Varying a nanobody against a cyanobacterial peptidase domain

How can a binder cover a surface where greasy side chains, charges and open backbone lie side by side? It has to shield the nonpolar groups from water while finding partners for the polar groups it buries. That is the problem posed by a site of strands and loops on the target, a peptidase S24/S26A/S26B/S26C domain-containing protein from Cyanobacteriota.

Target sequence: MKIKALNIKAGDRIVAYCNNKMQICTVKRILETNQSNVTLSVFTSEHYRSSVLRIIRFQWDALVDLAS

Starting nanobody: EVQLVESGGGVVQPGRSLRLSCAASGFTFSSFDMHWVRQAPGKGLEWIGNINTDGTTFYNPSLKSLVTISRDDSTNTLYLQMNSLRAEDTAIYYCARALVKRGPGGNIDFDLDSWGKGTLVTVSS

Predicted structure:
Amino acid sequence: MKIKALNIKAGDRIVAYCNNKMQICTVKRILETNQSNVTLSVFTSEHYRSSVLRIIRFQWDALVDLAS
Amino acid sequence: EVQLVESGGGVVQPGRSLRLSCAASGFTFSSFDMHWVRQAPGKGLEWIGNINTDGTTFYNPSLKSLVTISRDDSTNTLYLQMNSLRAEDTAIYYCARALVKRGPGGNIDFDLDSWGKGTLVTVSS
């Protein structure tokens, strides 16, 4: 199922490019939303232990796959 | 050797302003996006914002009215201006260099691959 990036909420599990691969990321916080971009902090299940802060950015209207 | 050295931290009274600096060496500073991140005692890392190579800035909306990020490519220096400081702004402030990676779906992944040691700001009356 896909949603627009502007509709992503904290706690959502999304498929996104992070740490050199497409993987499931859990949204920790919505850091910024503006006319053009949505900026998120995320955790990944694979890299959870290696990074406390991981920042990804989508265009606001990008279609993003929900996991689960 | 990539080096980032933050300075300008210290003890300040609430309501005051403070400007932090980050001196960069060992890489072409003008070619990299730069980020500010902070960590308050007992809390996780909080992203403050970033400045791109073209000077475009992005800010954490909870901090947007309080902070300004700038860069001076002629001196290889990144700045964070903080205004109207509050006790909750007590933290270690880090600068970081970003590797910017674009995925097949078009999202950007900011890999903060190099960090300074941080500078402590204590806001106390």

All structures and effects on binding here are computed predictions, and none has been tested by experiment. Numbering is sequential along each chain, and CDR1 to CDR3 are the nanobody's variable loops. Each mutant is made from the running best, initially the starting design, and its replacements carry forward only if it scores above that design.

What happens when the binder takes Asn50 to Tyr and Phe58 to Tyr in CDR2, with Phe110 to Leu and Asp111 to Lys in CDR3? The first three original residues all touch target Arg57, and Asp111 forms a salt bridge with target Arg54. The mutant scores below the running best and has no reliable pose. Lysine may repel Arg54, but four replacements leave the cause open.

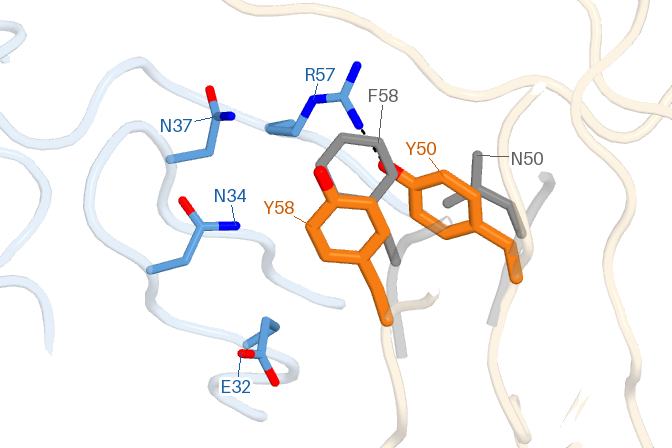
Binder Phe58 to Tyr and Asn50 to Tyr, with old side chains gray, new ones orange, and target Glu32, Asn37 and Arg57 blue. The close-ups each come from a single predicted structure, whose polar contacts are dashed; the text counts only contacts that most of the models share.

What about Asn107 to Gln and Ile108 to Leu, where CDR3 hydrogen-bonds to the backbone of target Tyr17 and Arg57? The result is about level with the running best. Both bonds persist, although binder Asn50 loses its bond to Arg57 and binder Lys101 approaches the like charge of target Arg54.

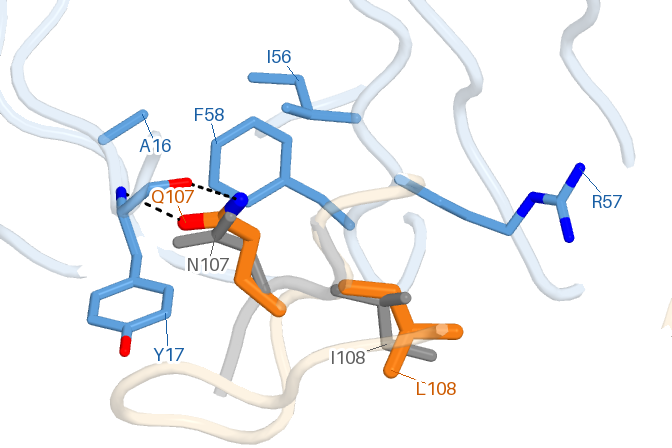
Binder Asn107 to Gln and Ile108 to Leu beside target Tyr17, Arg57 and Phe58.

How do Asn50 to Ile and Asp111 to Gly fare, replacing the polar partners of target Arg57 and Arg54? The pair scores below the running best, and its placement is uncertain. Neither new residue has a side chain able to hydrogen-bond to arginine, which may contribute.

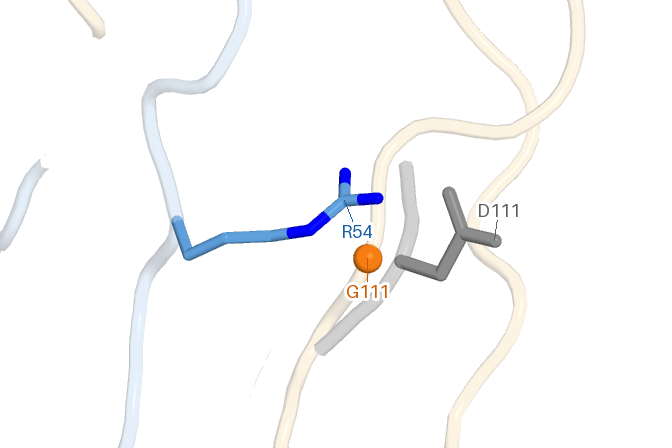
Binder Asp111 to Gly beside target Arg54.

What does Asp109 to Gly do? This CDR3 aspartate rests against target Cys18, hydrogen-bonds to the backbone of target Asn19 and pairs with target Arg54. Glycine scores below the running best, with no dependable pose. Removing the side chain probably removes an anchor for the loop.

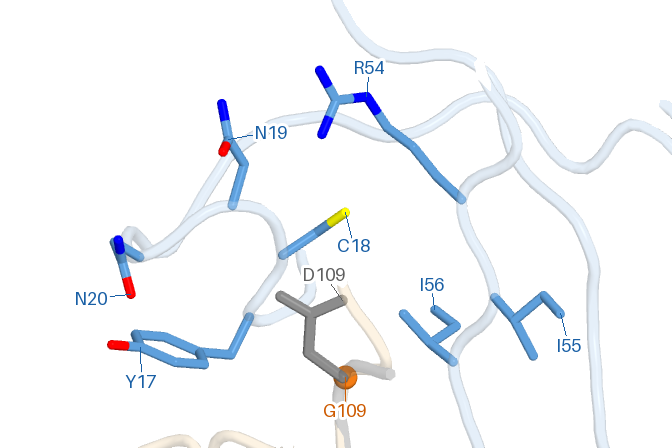
Binder Asp109 to Gly among target Cys18, Asn19 and Arg54.

What comes of Asn50 to Thr, Tyr59 to Lys, Phe110 to Tyr and Asp111 to Glu? On the target, the old residues respectively bond to Arg57, graze Leu31 and Glu32, cover Ile55 and Arg57, and pair with Arg54. This mutant roughly ties the running best. Thr50 makes no lasting contact, but Tyr110 adds a hydrogen bond to Arg57, perhaps compensating. Glu111 lies against Arg54 without a salt bridge.

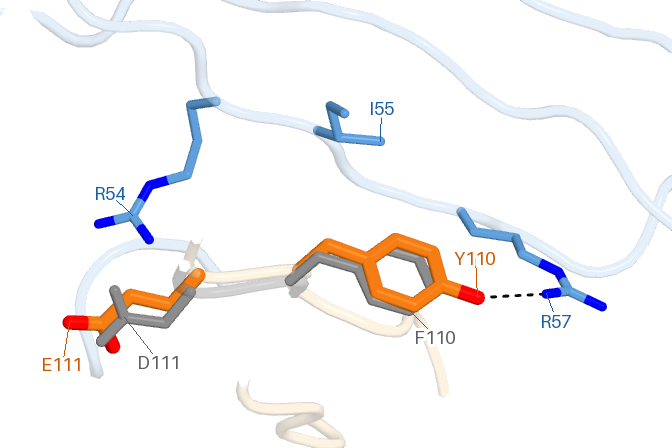
Binder Phe110 to Tyr and Asp111 to Glu beside target Arg54, Ile55 and Arg57.

And Ile108 to Glu with Asp109 to Glu, where the binder holds the backbone of target Arg57 and the charge of target Arg54? Together they score below the running best. The model cannot place the mutant reliably, so contacts offer no explanation.

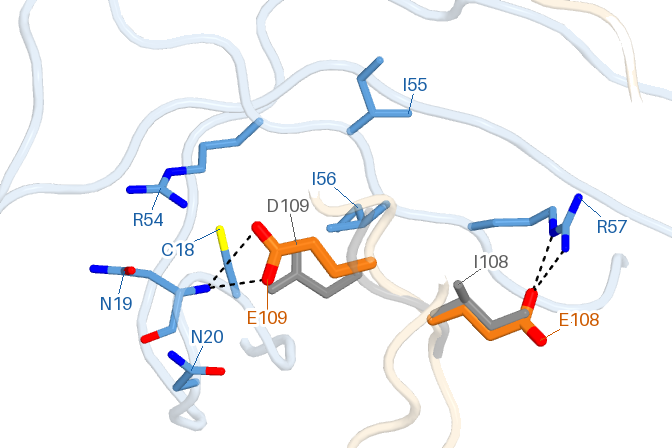
Binder Ile108 to Glu and Asp109 to Glu near target Asn19, Arg54 and Arg57.

What if the binder takes Asp54 to Gly, Phe58 to Tyr, Lys101 to Tyr and Asn107 to Gln? Asp54 in CDR2 has no steady partner, Phe58 meets target Glu32 and Arg57, Lys101 bonds to target Asn20, and Asn107 bonds to target Tyr17. The mutant scores above the running best, and all four replacements carry forward. Tyr58 and Gln107 preserve the old contacts, Tyr101 only brushes the target, and binder Leu112 settles against target Ile55. That added nonpolar contact may help, but no single replacement can be credited.

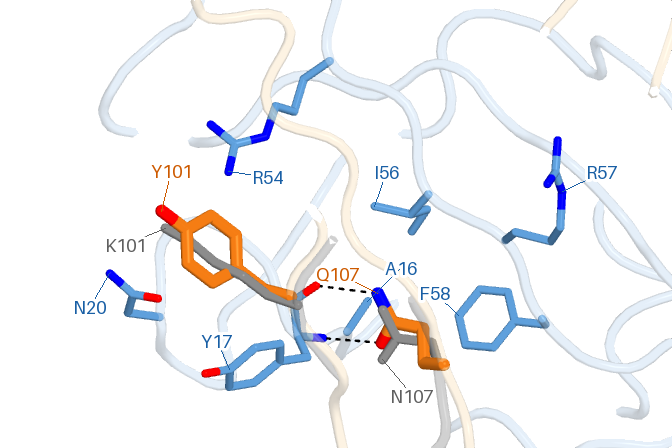
Binder Asn107 to Gln and Lys101 to Tyr near target Tyr17, Asn20 and Arg54.

How does Asp109 to Thr compare, with the aspartate now touching target Cys18, Asn19, Arg54 and Ile56? It scores below the running best. Threonine bonds to the backbone of target Tyr17 instead, and nearby binder residues gain contacts, but these apparently cannot make up for the carboxylate's lost network.

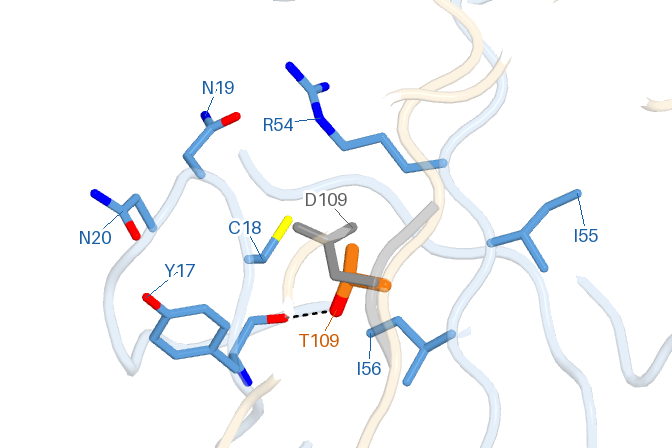
Binder Asp109 to Thr among target Tyr17, Asn19 and Arg54.

What follows from His35 to Ser in CDR1, where the histidine only grazes target Ile55? The mutant scores far below the running best and lacks a reliable pose. So slight a contact does not explain the drop; the histidine may instead support the nanobody's own loops.

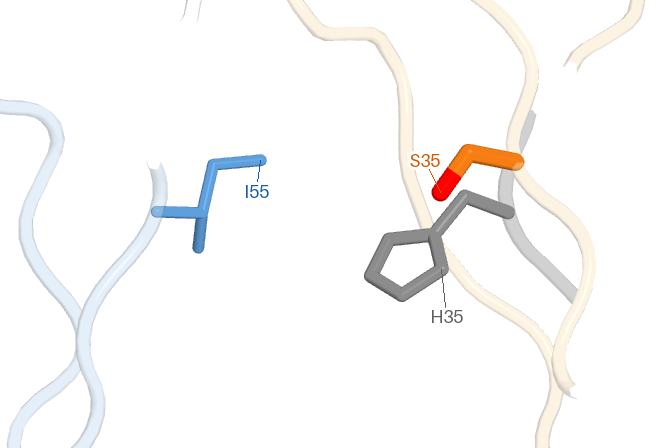
Binder His35 to Ser beside target Ile55.

What does Ile108 to Leu do alone, at a residue whose backbone pairs with that of target Arg57? It scores above the running best and is kept. The backbone bond remains and binder Asp109 loses contact with target Ile56, so the contacts give no clear reason. Leucine branches farther from the backbone and may suit this version of the loop, although the earlier mutant containing it only tied.

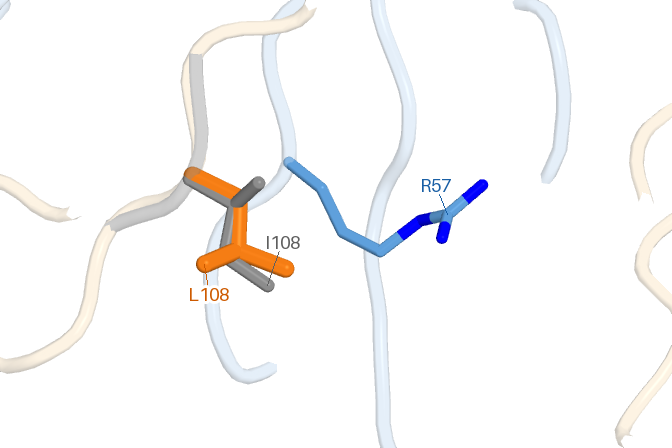
Binder Ile108 to Leu beside target Arg57.

How about Phe110 to Glu, where the ring lies across target Ile55 and Arg57? The acid scores below the running best. It keeps the backbone bond and contact with Ile55 and gains a salt bridge to Arg57, while binder Tyr59 loses a backbone hydrogen bond to target Glu32. The ion pair probably fails to repay the cost of putting charge against isoleucine.

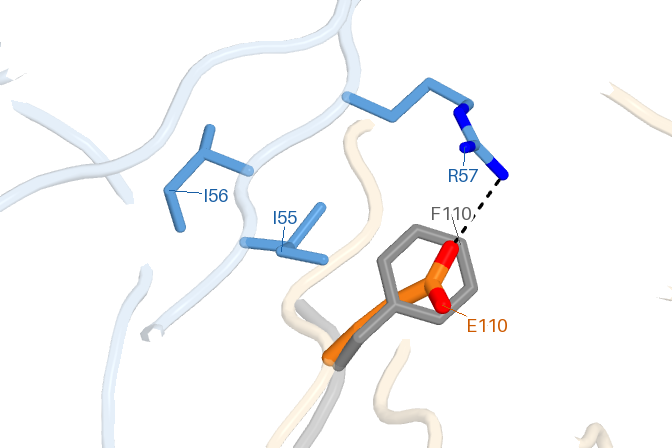
Binder Phe110 to Glu beside target Ile55, Ile56 and Arg57.

What results from Tyr58 to Lys, Gly103 to Ala, Gly105 to Ser and Leu108 to Arg? Tyr58 and Leu108 both contact target Arg57, while the CDR3 glycines skim target Tyr17 and Gln59. This combination scores far below the running best, with no trustworthy placement. Positive charge near Arg57 and reduced loop flexibility are both possible causes.

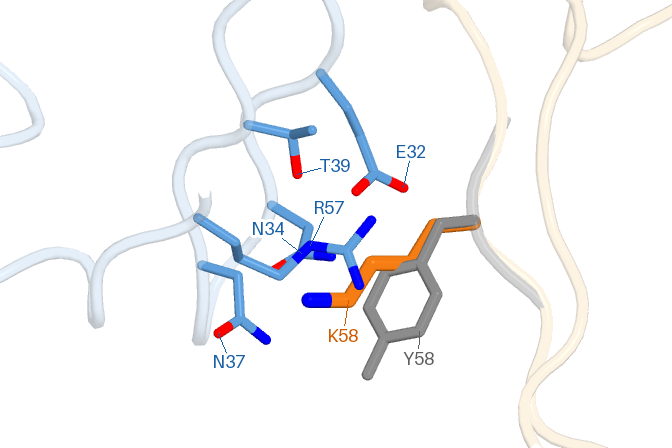
Binder Tyr58 to Lys, laid onto the earlier design's pose, near target Glu32, Asn37 and Arg57.

Does Tyr59 to Arg matter, given that this CDR2 residue bonds through its backbone to target Glu32? The mutant scores about even with the running best. Arg59 only brushes target Leu31 and Glu32, while binder Tyr58 gains contact with target Asn37, possibly offsetting the lost bond.

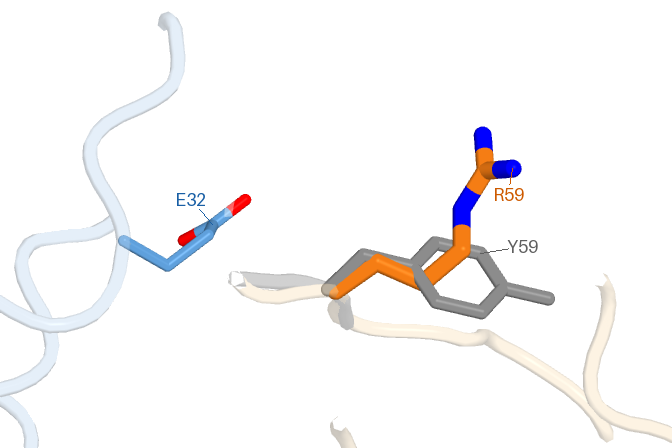
Binder Tyr59 to Arg beside target Glu32.

What of His35 to Thr, Tyr58 to His, Asp109 to Leu and Phe110 to Ser, at positions that between them reach target Glu32, Asn19, Arg54, Ile55 and Arg57? The set scores far below the running best and cannot be placed with confidence. Losing His35 and Asp109 is a plausible cause, since each fares poorly when replaced alone.

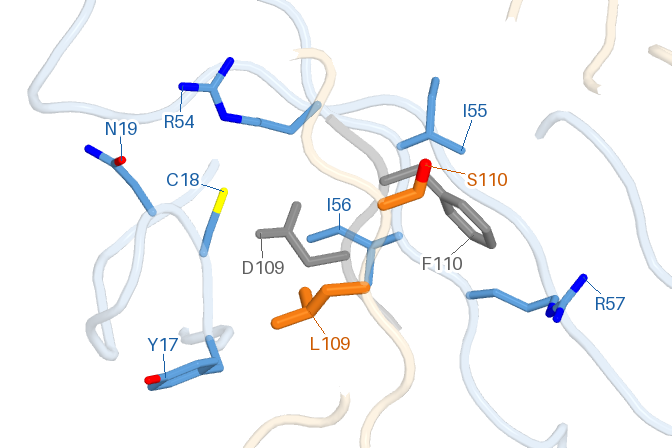
Binder Asp109 to Leu and Phe110 to Ser near target Asn19, Arg54, Ile55 and Arg57.

Where does Tyr58 to Arg land, with the tyrosine lying against both target Glu32 and Arg57? It scores below the running best. The arginine forms a salt bridge with Glu32 but sits close to Arg57, and binder Asn50 and Tyr59 lose their hydrogen bonds to the target. Repulsion and those losses likely outweigh the new pairing.

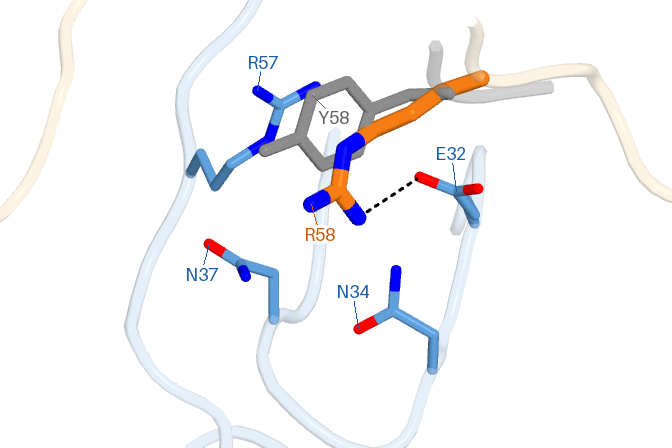
Binder Tyr58 to Arg among target Glu32, Asn37 and Arg57.

And Tyr58 to Trp, against the same target Glu32 and Arg57? Tryptophan scores above the running best and carries forward. It gives up Glu32, stays against Arg57 and hydrogen-bonds to target Asn37. The indole probably suits this spot by offering arginine a broad, uncharged face along with a donor for the asparagine.

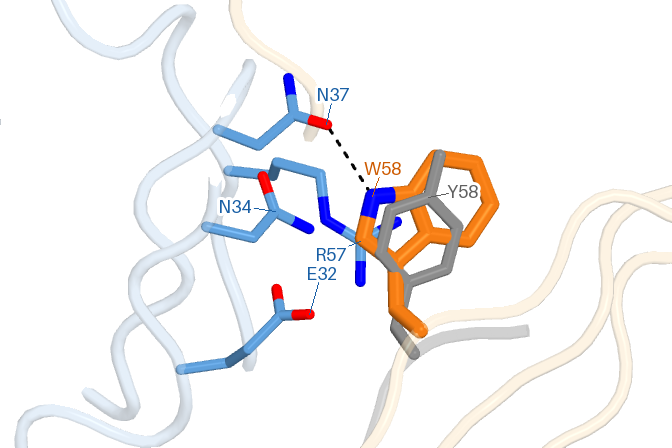
Binder Tyr58 to Trp among target Glu32, Asn37 and Arg57.

What happens with Tyr101 to Gly and Gly105 to Tyr, where Tyr101 lightly touches target Tyr17 and Asn20 and Gly105 skims target Gln59? Scoring above the running best, this mutant takes its place. Tyr105 lies against target Gln59, Asp61 and Ala62 and hydrogen-bonds to Asp61, while binder Pro104 and Leu112 let go of target Tyr17 and Ile55. The newly covered patch may explain the gain, though neither replacement is tested alone.

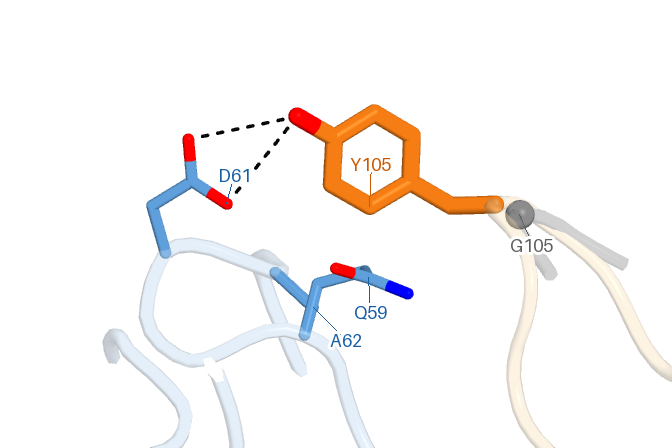
Binder Gly105 to Tyr beside target Gln59, Asp61 and Ala62.

How do Asn50 to Trp, Gly106 to Gln, Leu108 to Trp and Asp109 to Tyr fare? The first three positions border target Arg57, and Asp109 holds target Asn19 and Arg54. The mutant scores far below the running best, with no reliable pose. Crowding and loss of the aspartate could both contribute.

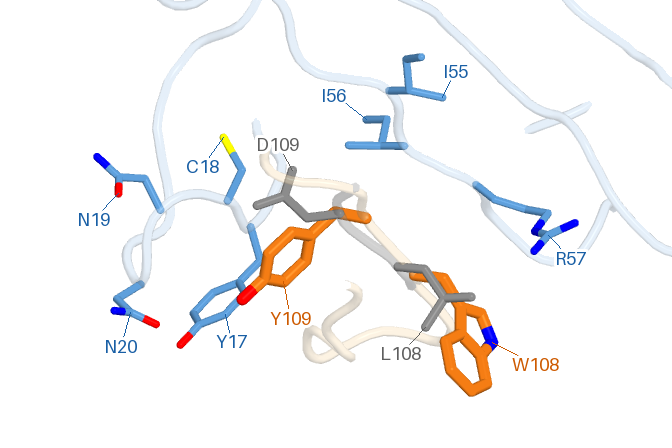
Binder Asp109 to Tyr and Leu108 to Trp near target Cys18, Asn19 and Arg57.

What does Asp109 to Glu do by itself, amid target Cys18, Asn19, Arg54 and Ile56? It scores far below the running best. Glutamate keeps the Cys18 and Asn19 contacts but loses Ile56 and the Arg54 salt bridge, and binder Tyr105 loses its hold on target Gln59 and Asp61. The extra methylene seems to misplace the charge and disturb the loop.

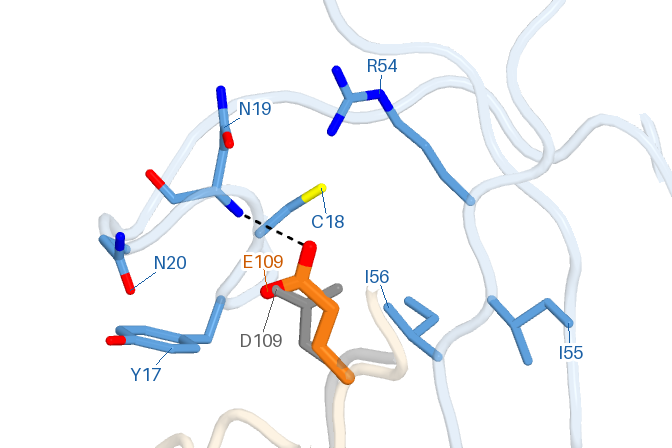
Binder Asp109 to Glu among target Cys18, Asn19, Arg54 and Ile56.

The overall best carries Asp54 to Gly, Phe58 to Trp, Lys101 to Gly, Gly105 to Tyr, Asn107 to Gln and Ile108 to Leu. It scores far above the start, and its interface is predicted with confidence.

Final sequence: EVQLVESGGGVVQPGRSLRLSCAASGFTFSSFDMHWVRQAPGKGLEWIGNINTGGTTWYNPSLKSLVTISRDDSTNTLYLQMNSLRAEDTAIYYCARALVGRGPYGQLDFDLDSWGKGTLVTVSS

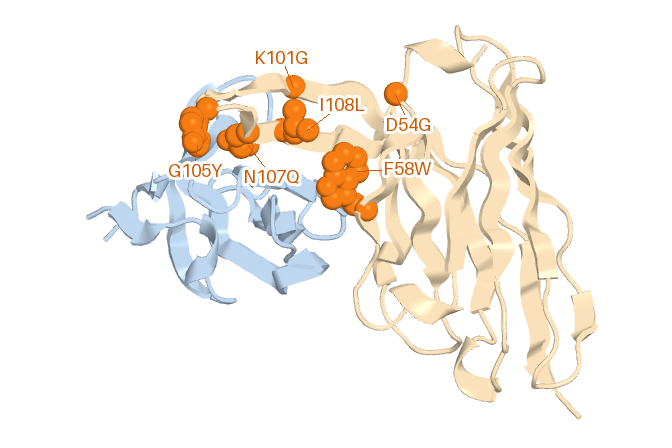
The final complex, with the target pale blue, the binder pale orange and side chains that differ from the start as orange spheres.

What does this target want from a binder? The predictions favor a CDR3 that pairs its backbone with target Ile55 and Arg57, using leucine at binder position 108 and an aromatic ring at 110. Between them they favor Asp109, whose length and charge appear to fit target Asn19 and Arg54; every alternative tried scores lower. Binder Trp58 and Asn50 meet target Arg57, and Gln107 bonds to the backbone of target Tyr17. Binder Tyr105, introduced together with Gly101, extends the interface to target Asp61, while framework Val37 and Trp47 cover the nonpolar target residues Leu31, Leu53 and Ile55.

The predictions disfavor positive charge at binder position 58, an acid at 110 and the loss of His35, despite its slight contact. Beside target Arg57, they prefer an aromatic face to either of the new salt bridges tried.